# Mutational analysis of a nanobody designed against an ArsR/SmtB regulator

The target was a metalloregulator ArsR/SmtB family transcription factor from Actinomycetota.

Target sequence: MSTSSTALADEGEVGHTTDADPDIAEATVRLFGDPLRAKIVRLLADEQMCTCHLVEETGARQSTISHHLRILRESGFVAAEPHGRYTYYRLRPEALNTLIAAIAGMAVQAQRAQTLRRPCT

Starting nanobody, numbered sequentially along the chain: EVQLLESGGGEVQPGGSLRLSCAASGFTFSRATMSWYRQAPGKQREWVSTIVYNGYTSYAESVKGRFTISRDNAKNTLYLQMSSLRAEDTAVYYCARQSLSVSDGLVVYSVDVWGQGTLVTVKP

Here is the predicted structure of the unmutated complex.
């Protein structure tokens, strides 16, 4: 008879409740979990680079680097900027800081929850 | 309808201060991640500062220590306190709502609502 905090998971629209929020955590892991894409992100954290620099640093083919840069750019985490005849890529700190803040918020919630326990009846 | 309305822009001397406000309506402000962007004449719009719904803040390196972002959830208002203003801070300042979403299974960051902007001019 406990009041379910999962009223969001019940109420006659249970499936709609579970389908309403995309799993940001899972989607984050999918974006950054590819080994080559993760290496590209680490390299761009240090300096802006063009595709040729990323090919040199990773040893991957240019078409593969371009594919990962497109994914990163379309996700909003990398910006492309022209400089002379080359396009340089940079990591967007505002996008990354939004993810960091979500994790930091969960840590704060967990700390507050250390003294909160739902009674069993 | 979702709206963001900036105010508080104006002319100021170098070293001066201004406070920008952004009135929000049409959405649950207390759950939103909000940002300030700016655009100087002839330049691309650039990120200035973000405040997340949980209160975490971050700043572009060029404004750290001079600008402070804050929010008042009871008034649905975002603020940018600017101090030690310099000529390079001259720009139209935009309030923005940030979004994390999922597209093709991947996380996507974007700005999904922009204000109309307020002009800040730091006189020489």
């Amino acid at each position: 008879m406990s009041t379910s905090s999962t009223a969001l998971a019940d109420e006659g629209e249970v499936g709609h409740t579970t389908d309403a929020d995309p799993d940001i955590a899972e989607a984050t892991v999918r974006l950054f979990g590819d080994p080559l894409r993760a290496k590209i992100v680490r390299l761009l954290a240090d300096e802006q680079m063009c595709t040729c620099h990323l090919v040199e640093e990773t040893g991957a083919r240019q078409s593969t680097i371009s594919h990962h840069l497109r994914i990163l750019r379309e996700s909003g985490f990398v910006a492309a900027e022209p400089h002379g005849r080359y396009t340089y890529y940079r990591l967007r700190p505002e996008a990354l800081n939004t993810l960091i803040a979500a994790i930091a918020g969960m840590a704060v919630q967990a700390q507050r929850a250390q003294t909160l326990r739902r009674p069993c009846t | 309808e979702v709206q963001l309305l900036e105010s508080g822009g104006g002319e100021v001397q170098p070293g001066g201060s201004l406070r920008l406000s952004c009135a929000a309506s049409g959405f649950t402000f207390s759950r939103a991640t909000m940002s300030w962007y700016r655009q100087a004449p002839g330049k691309q719009r650039e990120w200035v500062s973000t405040i997340v719904y949980n209160g975490y803040t971050s700043y572009a390196e060029s404004v750290k220590g001079r600008f402070t972002i804050s929010r008042d959830n009871a008034k649905n208002t975002l603020y940018l306190q600017m101090s030690s203003l310099r000529a390079e801070d001259t720009a139209v300042y935009y309030c923005a709502r940030q979004s994390l979403s999922v597209s093709d299974g991947l996380v996507v960051y974007s700005v999904d609502v922009w204000g109309q902007g307020t002009l800040v001019t730091v006189k020489p």

All structures and binding effects were predicted by computation, and none was measured.

## 1. L106I+V107L

The predicted affinity of L106I+V107L declined from that of the starting design, which remained the running best. In the binder's CDR3, Leu106 had rested against target Arg30 and Leu31, whereas isoleucine only grazed Ala27. Binder Leu107 kept valine's packing partners and reached target Ile24, but lost the backbone hydrogen bond with Ala27. The extra nonpolar contact apparently did not offset these losses, although neither mutation could be blamed alone.

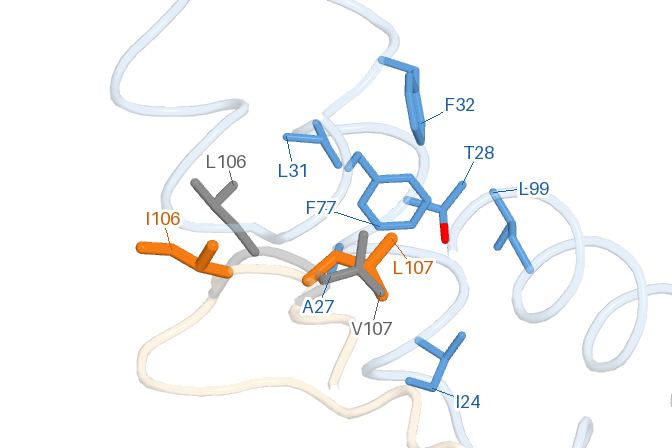
L106I+V107L near target Ile24, Ala27 and Leu31, with old side chains gray, new ones orange and target residues blue. These views use one predicted model apiece and draw its polar contacts as dashes; the description keeps to bonds found in a majority of the models.

## 2. S101T+V108G

According to the model, S101T+V108G probably lowered affinity greatly, and it was discarded. Binder Ser101 had only brushed target Ile24, while Val108 had lain against target Ser75. The variant could not be placed reliably on the target. Glycine removes a side chain and frees the backbone, so it may have loosened CDR3 between its hydrogen-bonded positions 107 and 109.

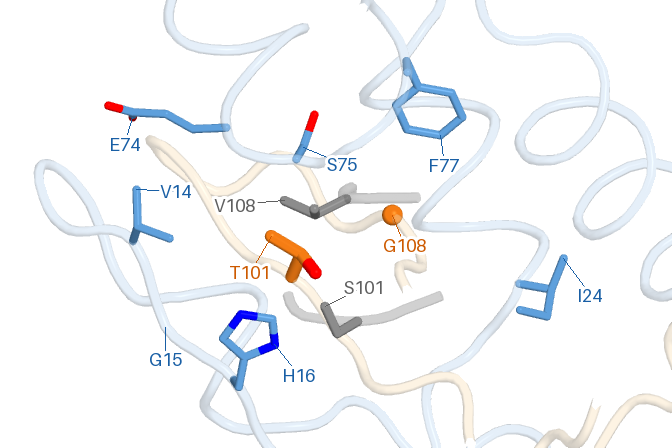
S101T+V108G with target Ile24, Glu74 and Ser75.

## 3. L100V+V107E

Carrying L100V+V107E, the binder was expected to attach far less firmly than the running best. Binder Leu100 had contacted target Ile24, Thr98 and Leu99, and Val107 had sat among target Ala27, Thr28, Leu31 and Phe77. No dependable complex emerged. Shortening one side chain and charging the other plausibly suited this largely nonpolar surface poorly, since burying a carboxylate is costly.

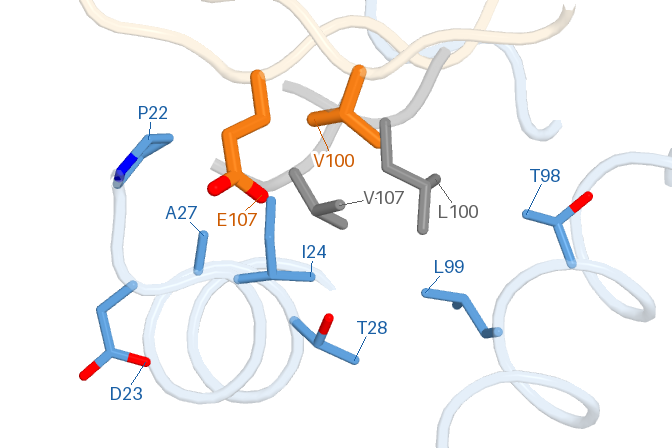
L100V+V107E laid onto the earlier pose, with target Ile24, Ala27 and Leu99.

## 4. V102K+G105K+V107T

Next to the running best, the V102K+G105K+V107T variant was predicted to bind far worse. All three CDR3 positions had bordered target Ala27, with binder Gly105 also near target Arg30. The new binding geometry was unresolved. The lysines may have crowded this helix or repelled the arginine, while threonine introduced a hydroxyl where valine had made nonpolar contacts.

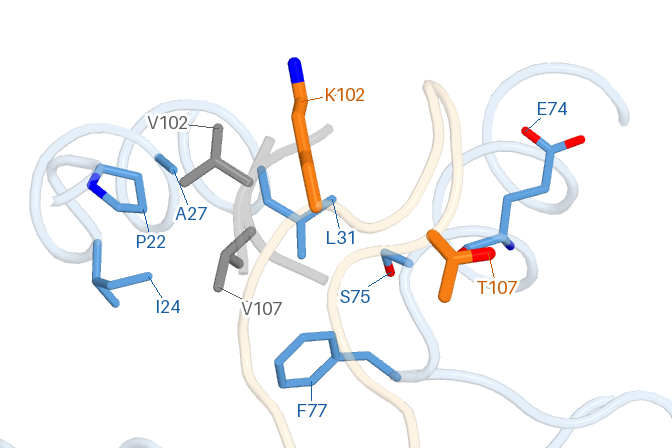
V102K+V107T laid onto the earlier pose, with target Ile24, Ala27 and Leu31.

## 5. N54T+Y109M

In essence, N54T+Y109M left predicted binding about as it was, and the starting design was retained. Binder position 54 exchanged a marginal contact with target Ala104 for packing against Leu8. Binder Met109 lost tyrosine's contacts with target Gly76 and Arg92, but kept Phe77, Glu94, Ala95, Thr98 and the backbone hydrogen bond with Ser75. In this setting, a flexible nonpolar chain seemed able to replace much of the ring.

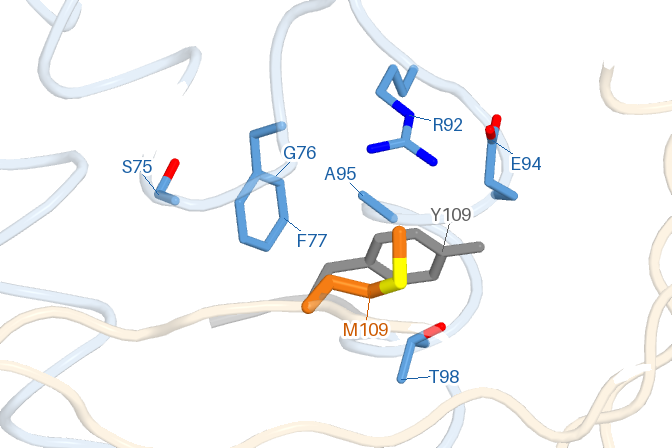
Y109M with target Ser75, Phe77 and Arg92, the old binder laid onto the new pose.

## 6. T33N+V107L

Computed affinity improved with T33N+V107L, which became the running best. In CDR1, Asn33 lightly touched target Thr98, as threonine had, and also Ala101. Binder Leu107 again gained target Ile24 and lost the Ala27 hydrogen bond. Nearby, binder Leu100 reached target Phe77 and the binder's Gly105 backbone bonded to target Arg30, although binder Leu106 and Val108 lost packing.

Because variant 1 also contained V107L, the different outcomes pointed to its partners: Asn33 may have helped, Ile106 may have hurt, or both.

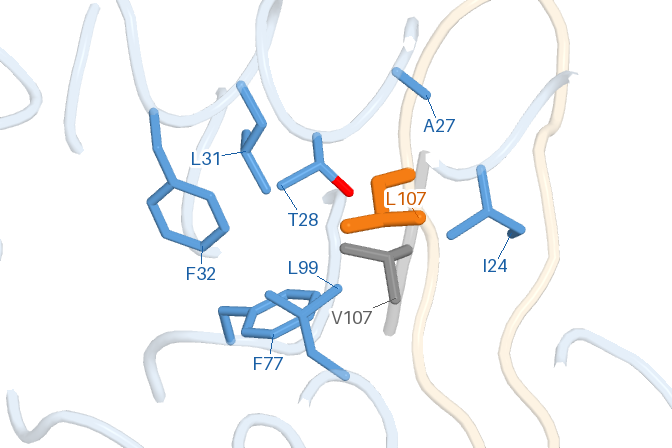
V107L among target Ile24, Ala27, Thr28, Leu31 and Phe77.

## 7. V102L+Y109M

The model indicated that V102L+Y109M probably reduced affinity sharply, and the pair was dropped. Binder Val102 had fitted against target Asp23, Ile24 and Ala27, while Tyr109 had spanned target Phe77 and the helix bearing Ala95. No trustworthy pose was obtained. Since Met109 had been tolerated in variant 5, extra bulk at position 102 was the likelier cause, although the backgrounds differed.

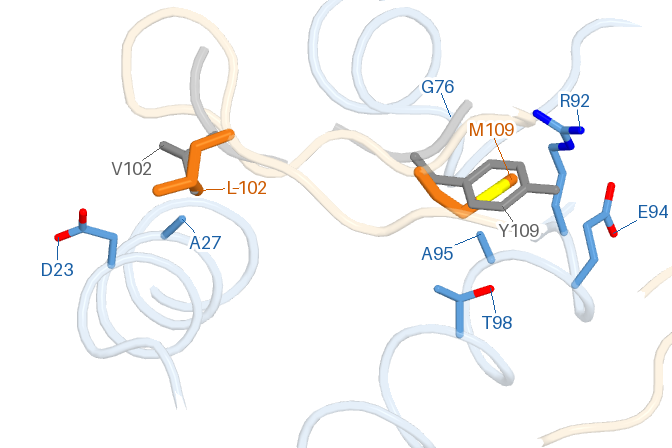
V102L+Y109M with target Asp23, Ala27, Arg92 and Ala95.

## 8. N33Q+Y53F+Y56R

With N33Q+Y53F+Y56R, the binder was predicted to hold the target much less firmly than the running best did. Binder Tyr53 had contacted target Ala101 and hydrogen-bonded to the backbone of target Gly105, and Tyr56 had leaned on target Ile100. Phenylalanine lacks the hydroxyl, arginine replaces a ring with a charged chain, and glutamine lengthens binder position 33. Without a reliable structure, any of these could have been responsible.

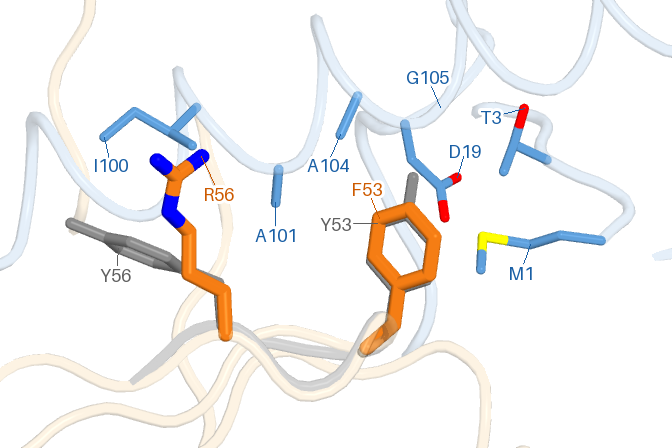
Y53F+Y56R laid onto the earlier pose, with target Ile100, Ala101 and Gly105.

## 9. R31S+Q98L+Y109F

Compared with the running best, R31S+Q98L+Y109F bound far worse in the model, which found no convincing placement. Binder Arg31 had been peripheral, but Gln98 had met target Thr98 and hydrogen-bonded to the backbone of Glu94, a bond that a leucine side chain cannot make. Binder position 109 also lost its hydroxyl, on a ring that had lain beside target Arg92 and Glu94. Removing these polar groups may have contributed.

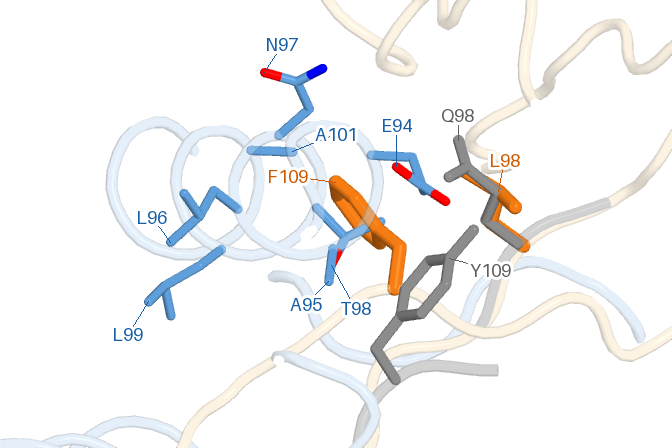
Q98L+Y109F laid onto the earlier pose, with target Glu94, Ala95 and Thr98.

## 10. R31N+D104E+Y109G

The effect of R31N+D104E+Y109G was to reduce predicted binding, so it was not kept. Binder position 31 remained marginal, and position 104 had no consistent contact before or after. Binder Gly109 preserved the backbone bond with target Ser75 and added one to Arg92, but all the ring's packing disappeared. Backbone bonding apparently could not make up for that side chain.

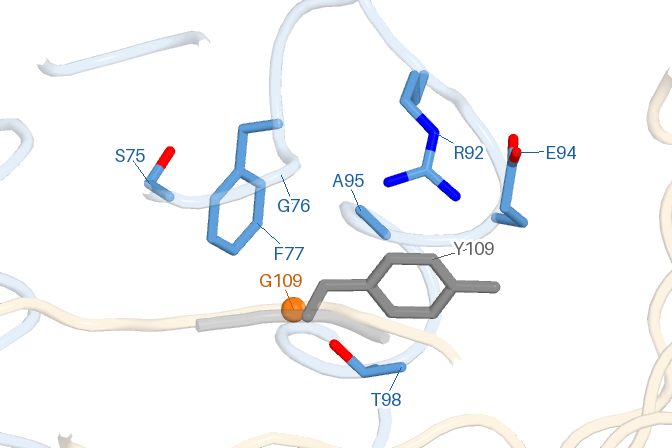
Y109G with target Ser75, Phe77 and Arg92.

## 11. Y56I+Y109L

Predicted affinity for Y56I+Y109L fell far below that of the running best. The binder lost the rings that had met target Ile100 and the surface around Phe77, and its position became uncertain. Branched aliphatic side chains may have fitted these sites poorly. Loss of the ring at binder position 109 was not a sufficient explanation, because variants 5 and 10 had also lacked it and fared less badly.

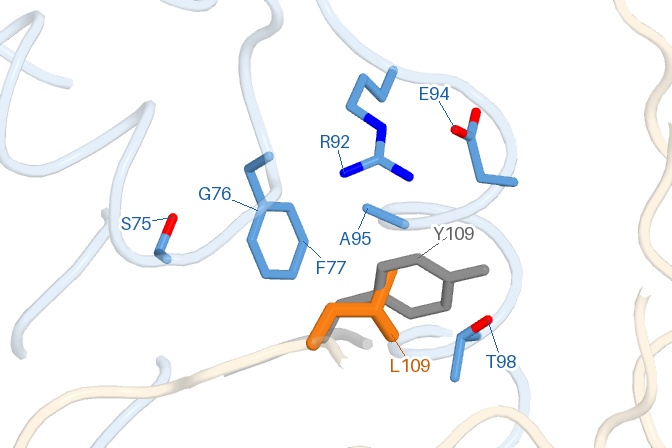
Y109L with target Phe77, Glu94, Ala95 and Thr98.

## 12. T50H+V52L+Y56F

By the model's estimate, T50H+V52L+Y56F probably raised affinity, and all three CDR2 mutations were carried forward. Binder His50 packed against target Glu94 and Asn97, which threonine had scarcely reached. Binder Leu52 made only light contacts where valine had packed against target Ala101, and Phe56 no longer engaged target Ile100.

The pose shifted, moving binder Leu107 from target Ile24 to Leu99. Histidine's larger, polar ring plausibly suited its polar neighbours, but its effect was not isolated.

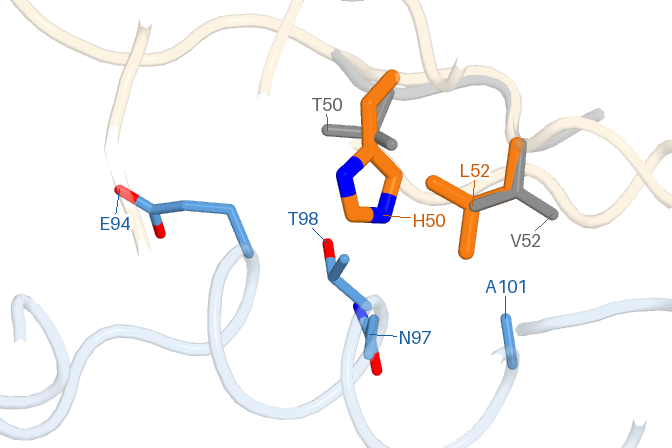
T50H+V52L with target Glu94, Asn97 and Ala101, the old binder laid onto the new pose.

## 13. Q98P+L100I

Carrying Q98P+L100I, the binder was expected to attach more firmly, and it became the running best. Binder Pro98 gave up glutamine's hydrogen bond to target Thr98. Binder Ile100 kept target Ile24, Thr98 and Leu99 but lost Phe77. As the pose shifted again, target Asn97 gained packing from binder Leu52 and lost its bond to binder Ser58. These contacts did not explain the gain; proline and a β-branched residue may have helped preorganize CDR3.

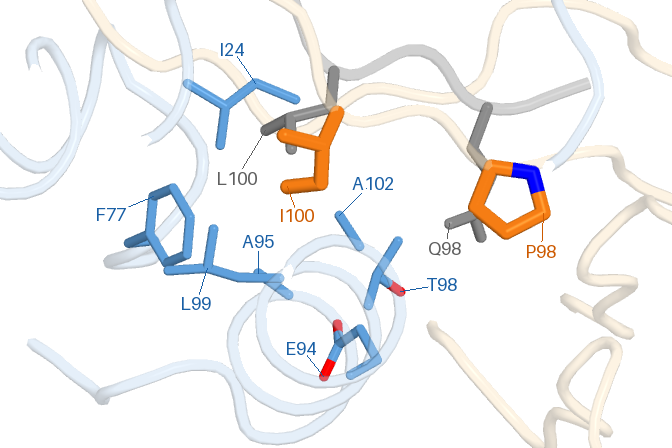
Q98P+L100I with target Ile24, Phe77, Thr98 and Leu99.

## 14. H50T+Y109L

Beside the running best, H50T+Y109L was modelled as binding far worse, with no well-defined complex. Binder His50 had by now added a hydrogen bond to target Asn97 to its packing there and against Glu94, and the shorter threonine probably could not maintain these contacts. Leucine again replaced the binder ring beside target Phe77. Both Leu109 variants thus declined steeply, though each carried a second mutation.

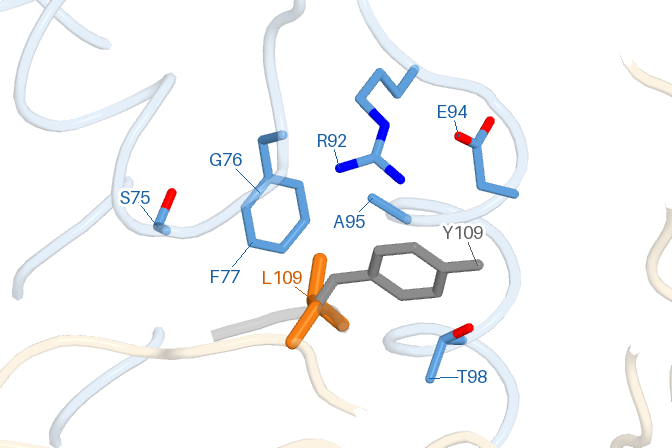
Y109L with target Ser75, Phe77, Arg92 and Glu94.

## 15. R31Y+D112Y

The R31Y+D112Y pair cut predicted binding severely and was set aside. Binder Arg31, once peripheral, had come to hydrogen-bond with the target backbone at Glu11 and, through its own backbone, at Gly15. Binder Asp112 had just reached target His16. Two bulky rings may have suited this polar loop less well than the charged residues, although the variant's contacts could not be established.

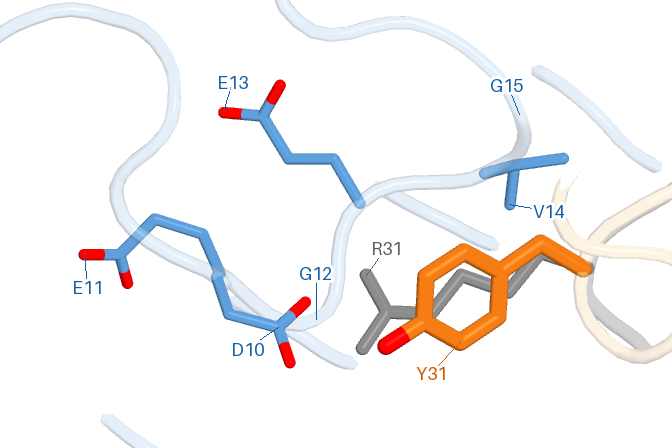
R31Y laid onto the earlier pose, with target Glu11, Val14 and Gly15.

## 16. P98T+V102Y

Computed affinity for P98T+V102Y showed a large decline from the running best, and the pose was indeterminate. Binder Pro98 had made little contact, so its replacement may have mattered through loop shape. Tyrosine was possibly too large for the place binder Val102 had occupied against target Asp23, Ile24 and Ala27, consistent with the earlier losses involving lysine and leucine there.

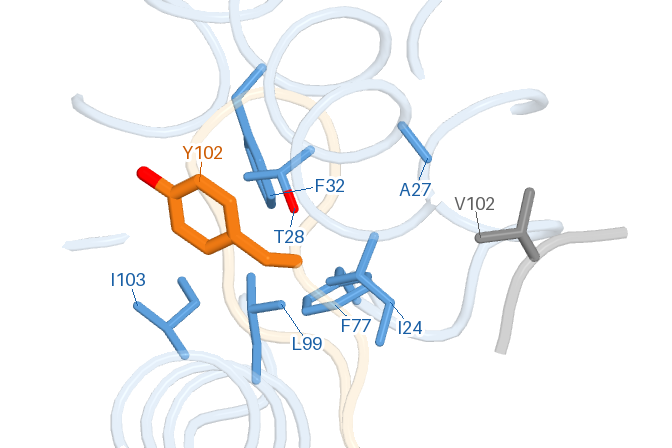
V102Y laid onto the earlier pose, with target Ile24, Ala27 and Thr28.

## 17. N33Q+S58T

In the model, N33Q+S58T probably lowered affinity substantially, and it was not adopted. Yet both residues, previously in faint contact, engaged more closely. Binder Gln33 bonded to the backbone of target Thr98 and packed against Thr98 and Ala101, while binder Thr58 packed against and bonded to target Asn97.

The pose shifted, however, separating binder His50 from target Glu94 and binder Leu52 from target Asn97. The new contacts may have displaced better ones, but they did not readily account for so large a decline.

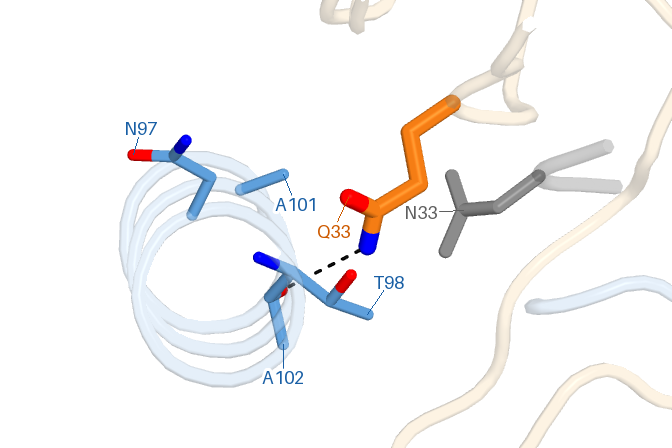
N33Q with target Asn97, Thr98 and Ala101.

## 18. P98D+I100Y

With P98D+I100Y, the binder was predicted to attach far less firmly than the running best. Binder Ile100 had nestled among target Ile24, Thr98 and Leu99, with Pro98 at the edge of that site. No credible arrangement was found for the variant. Tyrosine may have overfilled the site, while aspartate added charge and removed proline's backbone restraint.

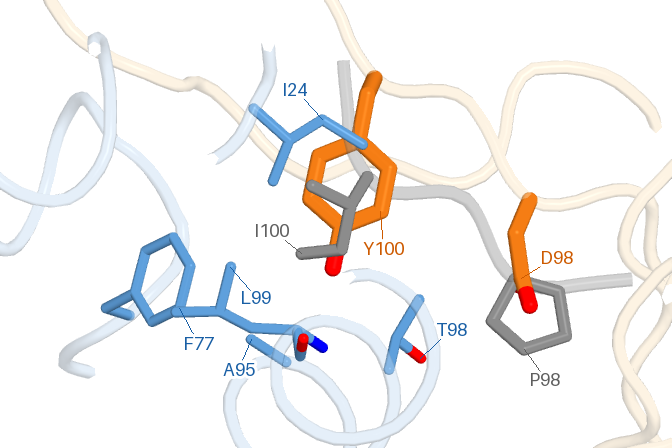
P98D+I100Y with target Ile24, Phe77, Thr98 and Leu99.

## The final design and the target's preferences

The best design overall was variant 13, which carried T33N+T50H+V52L+Y56F+Q98P+L100I+V107L and was predicted to bind far better than the starting nanobody, with a confidently modelled interface.

Final sequence: EVQLLESGGGEVQPGGSLRLSCAASGFTFSRANMSWYRQAPGKQREWVSHILYNGFTSYAESVKGRFTISRDNAKNTLYLQMSSLRAEDTAVYYCARPSISVSDGLLVYSVDVWGQGTLVTVKP

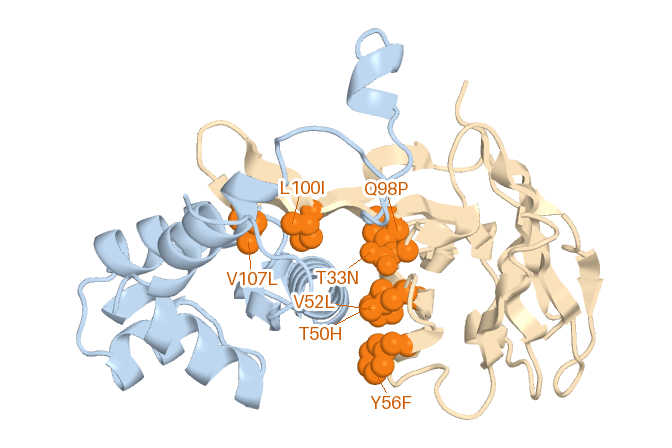
The final complex, with the target pale blue, the binder pale orange and side chains differing from the start as orange spheres.

The predictions favored an aliphatic core in CDR3: binder Ile100 against target Ile24, Thr98 and Leu99, a compact Val102 beside target Asp23 and Ala27, and Leu107 among target Ala27, Thr28, Leu31, Phe77 and Leu99. Binder Tyr109 combined a backbone bond to target Ser75 with broad packing, and methionine was tolerated there in one background.

Around this core, they favored side chains capable of hydrogen bonding: binder His50 at target Glu94 and Asn97, Tyr53 at the backbone of target Ala101 and Gly105, and Arg31 at the target's N-terminal loop. Binder Asn33 and Pro98 accompanied gains despite making little contact.

They disfavored variants with charged or polar residues at binder position 107, larger residues at 102, valine or tyrosine at 100, glycine at 108, leucine or glycine at 109, or glutamine at 33. Every variant combined mutations, so these preferences for individual positions remained inferences.